The starting design is a 120-residue nanobody that sits against a loop-rich face of its target, a DUF3024 domain-containing protein. All three of its CDR loops take part, helped by a little of the framework. Both the complexes and the binding outcomes described here are computed, and none has been measured.

Target sequence: MPDAQAASWKHLPAPKKRVKLPFDAIYTAEQYARLRQGRIPAEMEDKWFIYLDDGVLRFHRSWTGIWIYALRLDAVGDQWRAHDAWVNREADQYGCTDLETDRKLLARLVDGLLAAPRG

Starting nanobody: DVQLVESGGGLVQAGGSLGLSCAASGTIAKYYSMGWYRQAPGKQREMVATSLTDGTANYADSAKGRFTISRDNAKNTVYLQMNSLKPEDTAVYYCNYVYDRYGQTIEFYWGQGTQVTVSS

Predicted structure:
């Protein structure tokens, strides 16, 4: 399956209001390849569009295109560091205000990408 | 609550054109998706075209180059211009409104559907 790209699905630009989200992890090159693949919605029940562009893994709700999370990926030697995350805080776009809830959801989405079948 | 008012549909000859419109009213979110799905007898409902409030759109492969979705945000209305129609475009076309603000249940609203029939 091809890697998700900006043109793969509808999405909105970054929110005006956003806050830093604690997230810091190290991934192998193999894990990075899975993160880079992202997620292109295939069925109506697929609620996330996720793609990597310009070093930033971008997490959008599939239906409305709303950009919820960003996560920077930088090469560090032969590994990749995921860090410098933010979360949407525009109330008209995103209703969650609890950072721990957001941290857990971002982690779950990342884990879902890492566990996905190889394309 | 959101109400959808569809117009358009009908019988058209192959190669012809038809325009659909759908207006949303009620409690309309600032950020939402509207668009068109279709369902032929014995088949699953499939996306035809969807549009976000900034005009960004997705098209099914079967619609690309023939159909154009557009919107009038002042009226919360989307339009589907269907050109070069083929018999396989025959289906019930459903207008759709979706509001997804995470932390709440996703809100889906569907129109009643309008029949489009393309004769050879």
């Amino acid at each position: 399956m091809p890697d998700a790209q900006a043109a793969s699905w509808k999405h909105l630009p970054a929110p005006k209001k956003r806050v830093k989200l604690p997230f810091d992890a190290i991934y192998t090159a193999e894990q990075y390849a899975r993160l880079r693949q992202g997620r292109i919605p295939a069925e109506m029940e697929d609620k996330w569009f996720i793609y990597l562009d310009d070093g930033v893994l971008r997490f959008h709700r599939s239906w409305t295109g709303i950009w919820i999370y960003a996560l920077r990926l930088d090469a560090v030697g032969d590994q990749w560091r995921a860090h410098d995350a933010w979360v949407n805080r525009e109330a008209d776009q995103y209703g969650c205000t609890d950072l721990e809830t957001d941290r857990k959801l971002l982690a779950r989405l990342v884990d879902g990408l890492l566990a996905a079948p190889r394309g | 609550d959101v109400q959808l008012v569809e117009s358009g549909g009908g019988l058209v000859q192959a190669g012809g054109s038809l325009g659909l419109s759908c207006a949303a009213s009620g409690t309309i979110a600032k950020y939402y998706s509207m668009g068109w799905y279709r369902q032929a007898p014995g088949k699953q409902r499939e996306m035809v075209a969807t549009s976000l409030t900034d005009g960004t759109a997705n098209y099914a492969d079967s619609a690309k180059g023939r159909f154009t979705i557009s919107r009038d945000n002042a009226k919360n209305t989307v339009y589907l211009q269907m050109n070069s129609l083929k018999p396989e475009d025959t289906a019930v076309y459903y207008c759709n409104y979706v509001y997804d603000r995470y932390g709440q249940t996703i809100e889906f609203y569907w129109g009643q559907g309008t029949q489009v029939t393309v004769s050879s």

Residues are numbered sequentially along each chain, with no antibody numbering scheme. In CDR1, Lys30 forms a salt bridge with target Asp92, and Tyr31 lies against target Asp92 and Gln93. CDR2 covers the target's stretch from Trp9 to Leu12. CDR3 pairs Asp100 with target Arg61 and sets Arg101 and Tyr102 along the target loop around Tyr94. In the middle, the binder's Ser33, Tyr37, Val98 and Phe108 surround target Trp63.

Each trial mutates the incumbent, the best design so far, and is judged against it.

Should p.Ser33Val be made, recognition of the target is predicted to deteriorate. This CDR1 serine hydrogen-bonds to the backbone of target Trp63, and valine has no hydroxyl to do the same. The variant cannot be placed reliably on the target, so the lost bond is only a plausible explanation.

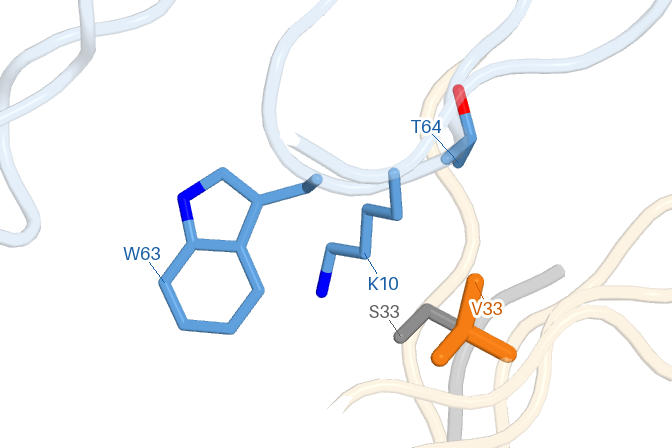
Close-up of p.Ser33Val with target Lys10, Trp63 and Thr64, showing the old side chain in gray, the new one in orange and the target's residues in blue. These views use one predicted model apiece and draw its polar contacts as dashes; the description keeps to bonds found in a majority of the models.

The p.Phe108Pro variant's engagement with the target likely fades. Proline still touches target Trp63 from this CDR3 position, but it offers less surface than a phenyl ring and constrains the backbone. Elsewhere, binder Thr56 leaves target Lys10, and binder Arg101 loses its hold on target Ala91 and Gln93, suggesting that the disturbance spreads.

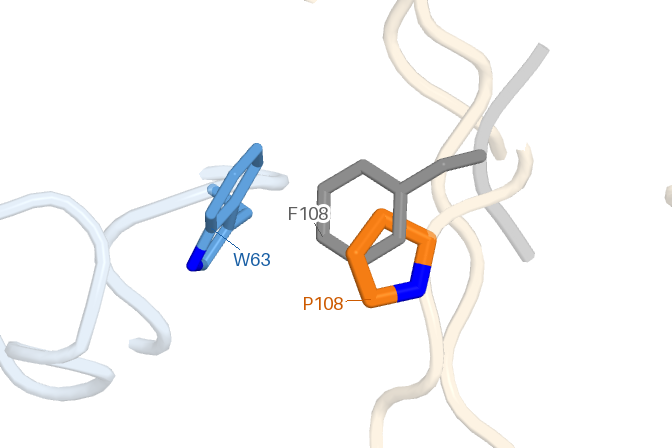
Close-up of p.Phe108Pro with target Trp63.

In this binder, p.Asn58Gln is predicted to boost binding. Both side chains lie against target Trp9 and Lys10 and hydrogen-bond to the Lys10 backbone, so the contacts do not explain the gain. Glutamine's extra methylene may let the amide at this CDR2 position reach its partner more comfortably. The variant becomes the incumbent.

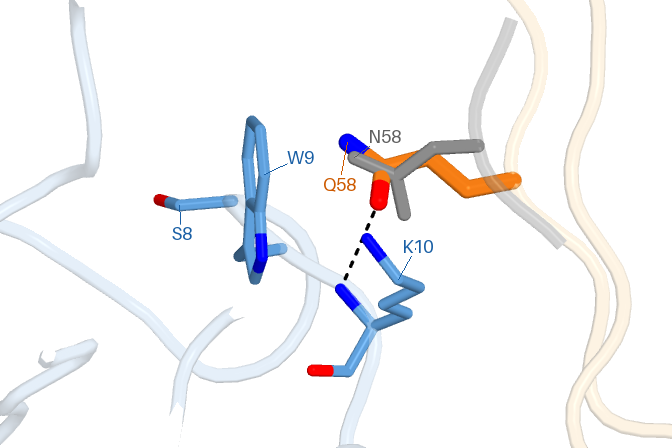
Close-up of p.Asn58Gln with target Ser8, Trp9 and Lys10.

Where p.Ile106Thr is made, this binder's predicted affinity is roughly preserved. In CDR3, isoleucine rests on target Lys47. Threonine keeps that contact, reaches target Trp63 and brings a hydroxyl that bonds to target Arg61. Other hydrogen bonds appear too, while binder Tyr102 comes off target Tyr94. The rearrangement brings no clear advantage, and the incumbent stays.

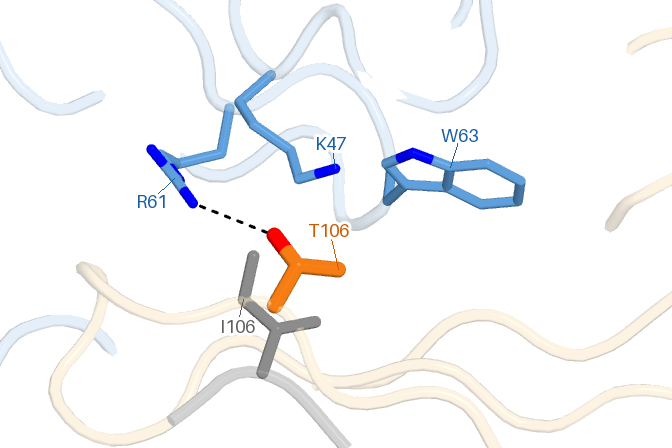
Close-up of p.Ile106Thr with target Lys47, Arg61 and Trp63.

Should p.Tyr31Phe be made, recognition is expected to weaken. The CDR1 ring lies against target Asp92 and Gln93 either way, and only the hydroxyl is removed. That group probably suits these polar surroundings, especially as the tyrosine bonds to target Glu90 in the p.Ile106Thr model. Tyr31 is kept.

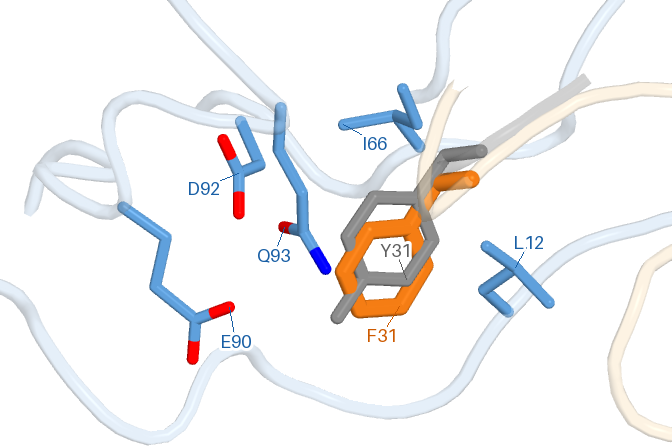
Close-up of p.Tyr31Phe with target Leu12, Ile66, Glu90, Asp92 and Gln93.

With p.Ser33Val made again, now alongside Gln58, engagement with the target likely fades sharply. This time there is a pose to inspect, in which valine presses on target Thr64 and the bond to the Trp63 backbone is gone. Binder Gln58 also loses its hydrogen bond to target Lys10, and binder Trp110 leaves target Met44. Both valine trials suggest that this spot needs a small polar side chain.

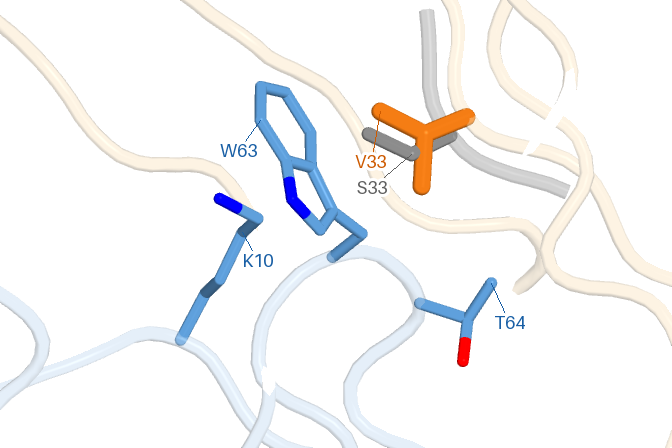
Close-up of p.Ser33Val in the Gln58 design, with target Lys10, Trp63 and Thr64.

In this binder, p.Asp54Leu reduces predicted binding. The CDR2 aspartate sits against target Leu12, and so does its replacement. Pairing leucine with leucine looks attractive, yet it adds no new partner, and the contacts leave the decline unexplained. Aspartate may help shape the loop or favor exposure to water.

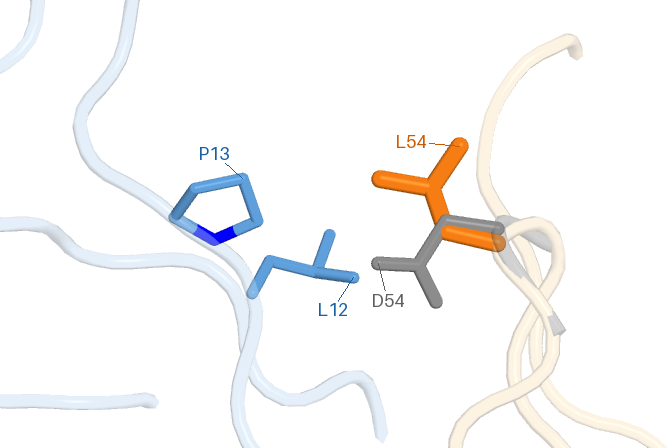
Close-up of p.Asp54Leu with target Leu12 and Pro13.

Where p.Arg101Ser is made, the computed affinity slips. In the incumbent, this long CDR3 side chain lies along target Tyr94 and Gly95. Serine makes no lasting contact with the target, presumably because it is too short to span the gap.

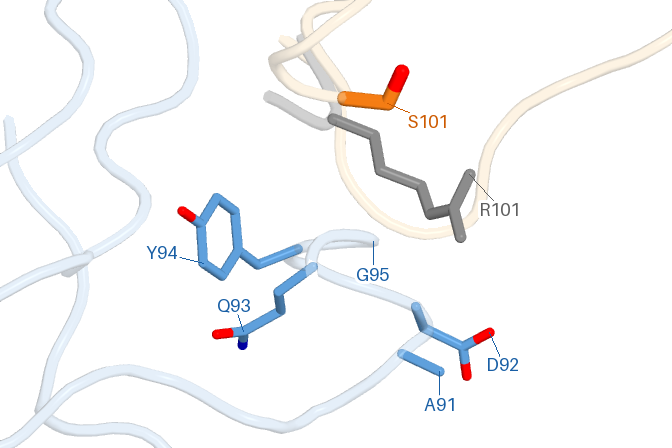
Close-up of p.Arg101Ser with the target loop from Ala91 to Gly95.

Should p.Arg101Leu be made, recognition is predicted to deteriorate severely. Arginine's contacts with target Tyr94 and Gly95 give way to a complex too uncertain to interpret. Since neither a small polar residue nor a larger hydrophobic one substitutes, arginine's reach, its charge or both may matter beside this acidic target loop. Arg101 stays.

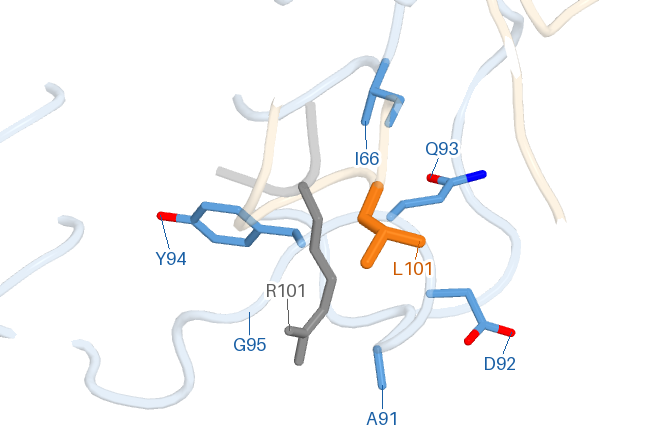
Close-up of p.Arg101Leu laid onto the earlier design's pose, with target Ile66 and Ala91 to Gly95.

The p.Asp54Tyr variant's engagement with the target likely fades a great deal. Despite its size, tyrosine only grazes target Leu12, where aspartate fits against it. Together with the leucine result, this suggests that the position prefers a compact, charged residue to extra nonpolar surface.

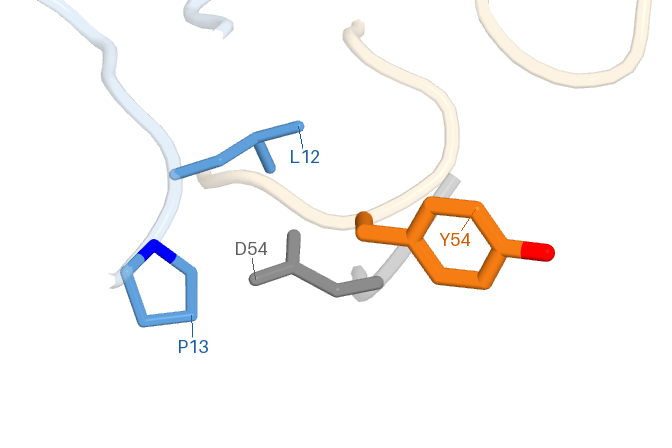
Close-up of p.Asp54Tyr with target Leu12 and Pro13.

In this binder, p.Ile106Tyr leaves predicted binding about the same. Isoleucine rests on target Lys47, whereas tyrosine spreads across target Lys47, Arg61 and Trp63 and hydrogen-bonds to the backbone of target Lys47, Ser62 and Trp63. Meanwhile, binder Asp100 no longer lies against target Arg61, and binder Tyr102 leaves target Tyr94. As with threonine, gains and losses may cancel, so a richer set of contacts need not mean a better design. The incumbent stands.

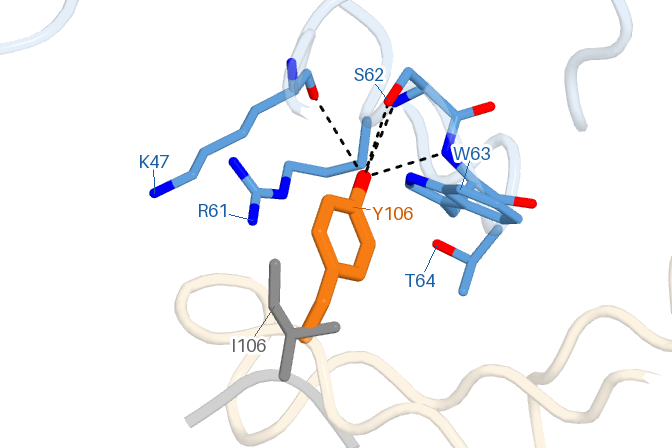
Close-up of p.Ile106Tyr with target Lys47, Arg61, Ser62, Trp63 and Thr64.

Where p.Asn96Trp is made, the modelled affinity falls steeply. The asparagine at the base of CDR3 only brushes target Trp63, and tryptophan makes fuller contact with it. That contact does not account for the loss, but so large a ring may crowd the binder residues already gathered there.

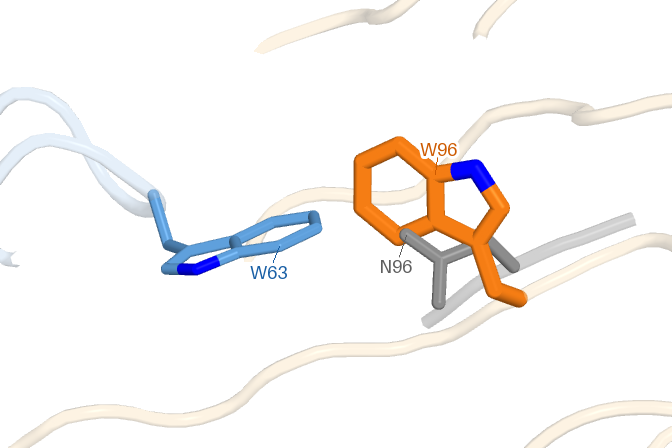
Close-up of p.Asn96Trp with target Trp63.

Should p.Phe108Asn be made, recognition is expected to deteriorate badly. Phenylalanine lies against target Trp63, while the asparagine variant yields no dependable pose. Proline and asparagine both lack a broad aromatic face, which is probably what suits the target's indole ring. Phe108 remains.

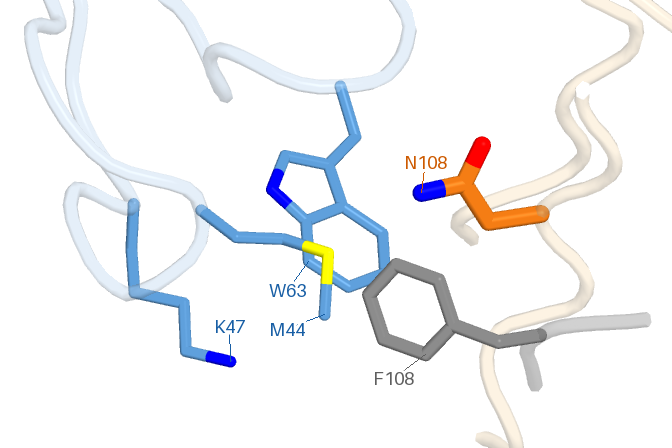
Close-up of p.Phe108Asn with target Met44, Lys47 and Trp63.

The p.Tyr32Asn variant's engagement with the target likely intensifies. Neither residue does more than skim target Thr64, but the neighboring binder Tyr31 gains a hydrogen bond to target Glu90. The benefit may therefore be indirect, with the smaller side chain letting CDR1 settle differently. This variant, carrying Asn32 and Gln58, becomes the incumbent.

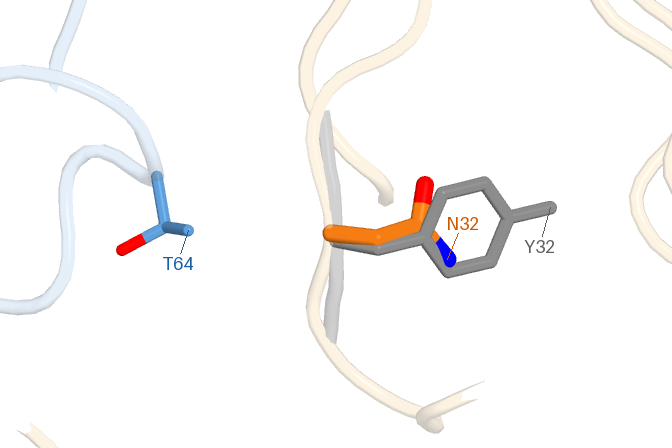
Close-up of p.Tyr32Asn with target Thr64.

In this binder, p.Thr105Asp does not appreciably alter predicted binding. The CDR3 threonine has no consistent partner on the target. Aspartate is a natural match for the positive charge of target Arg61 but hardly reaches it, and binder Tyr31 loses its bond to target Glu90. The incumbent is unchanged.

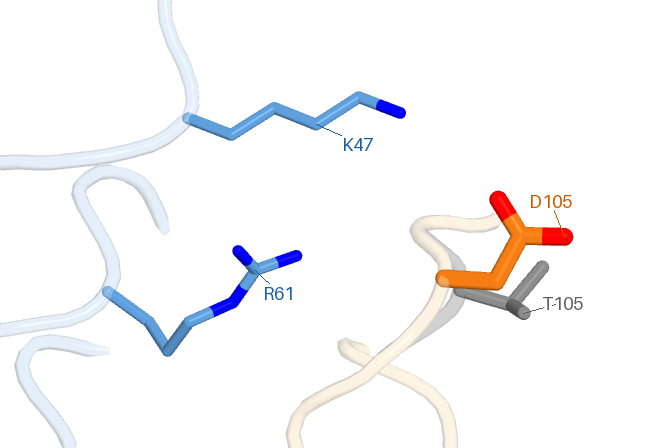
Close-up of p.Thr105Asp with target Lys47 and Arg61.

Where p.Thr50Val/p.Thr53Tyr/p.Thr105Asp/p.Ile106Thr is made, this binder's predicted affinity climbs. In CDR2, valine swaps threonine's hydroxyl for a methyl and still lies against target Lys10. Positions 53 and 105 have no stable target contact before or after. Position 106, which in the incumbent touches target Lys47 and Trp63, keeps only Trp63.

Elsewhere, binder Tyr31 loses its bond to target Glu90, binder Thr56 leaves target Lys10, and binder Asp100 stops packing against target Arg61, although their salt bridge holds. These changes do not explain the improvement. The CDR3 mutations were each about neutral alone and the CDR2 mutations were never tried separately, so no single one can take the credit. All four are carried forward.

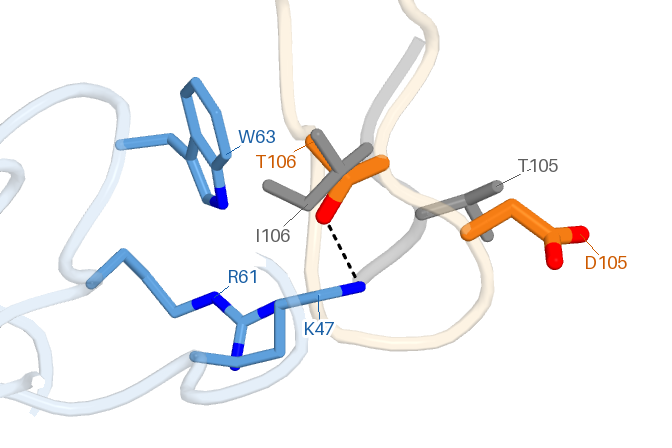
Close-up of p.Ile106Thr and p.Thr105Asp with target Lys47, Arg61 and Trp63.

That variant is the best design of the run, carrying p.Tyr32Asn/p.Thr50Val/p.Thr53Tyr/p.Asn58Gln/p.Thr105Asp/p.Ile106Thr. It is predicted to bind far better than the starting nanobody, and its interface is modelled with confidence.

Final nanobody: DVQLVESGGGLVQAGGSLGLSCAASGTIAKYNSMGWYRQAPGKQREMVAVSLYDGTAQYADSAKGRFTISRDNAKNTVYLQMNSLKPEDTAVYYCNYVYDRYGQDTEFYWGQGTQVTVSS

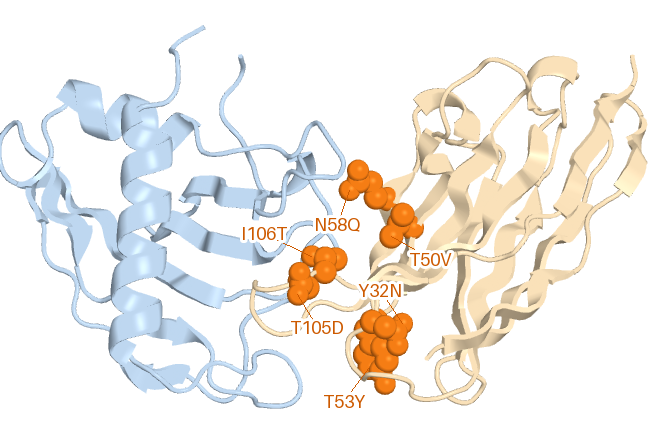
The whole final complex, with the target in pale blue, the binder in pale orange and the side chains that differ from the start as orange spheres.

The predictions favor a binder built around target Trp63, with a small hydrogen-bonding serine at 33 for its backbone and an aromatic Phe108 against it, supported by Val98 and Thr106. Along the target's Trp9 to Leu12 stretch, they favor glutamine over asparagine at 58 and a compact aspartate at 54, with Val50 and Leu52 supplying nonpolar contact.

By the target loop around Asp92, the preferred binder residues are Tyr31 with its hydroxyl, the smaller Asn32 beside it, and Arg101, whose replacements fare worse even though it is not among the final model's contacts. Lys30, Tyr102 and the salt bridge from Asp100 to target Arg61 also persist at the interface, but were never tested by mutation. Positions 105 and 106 appear tolerant.

The predictions argue against valine at 33, leucine or tyrosine at 54, tryptophan at 96, and giving up Arg101 or the ring at 108. On this target, added bulk and extra contacts are poor guides to predicted affinity, and a modest polar side chain often serves better.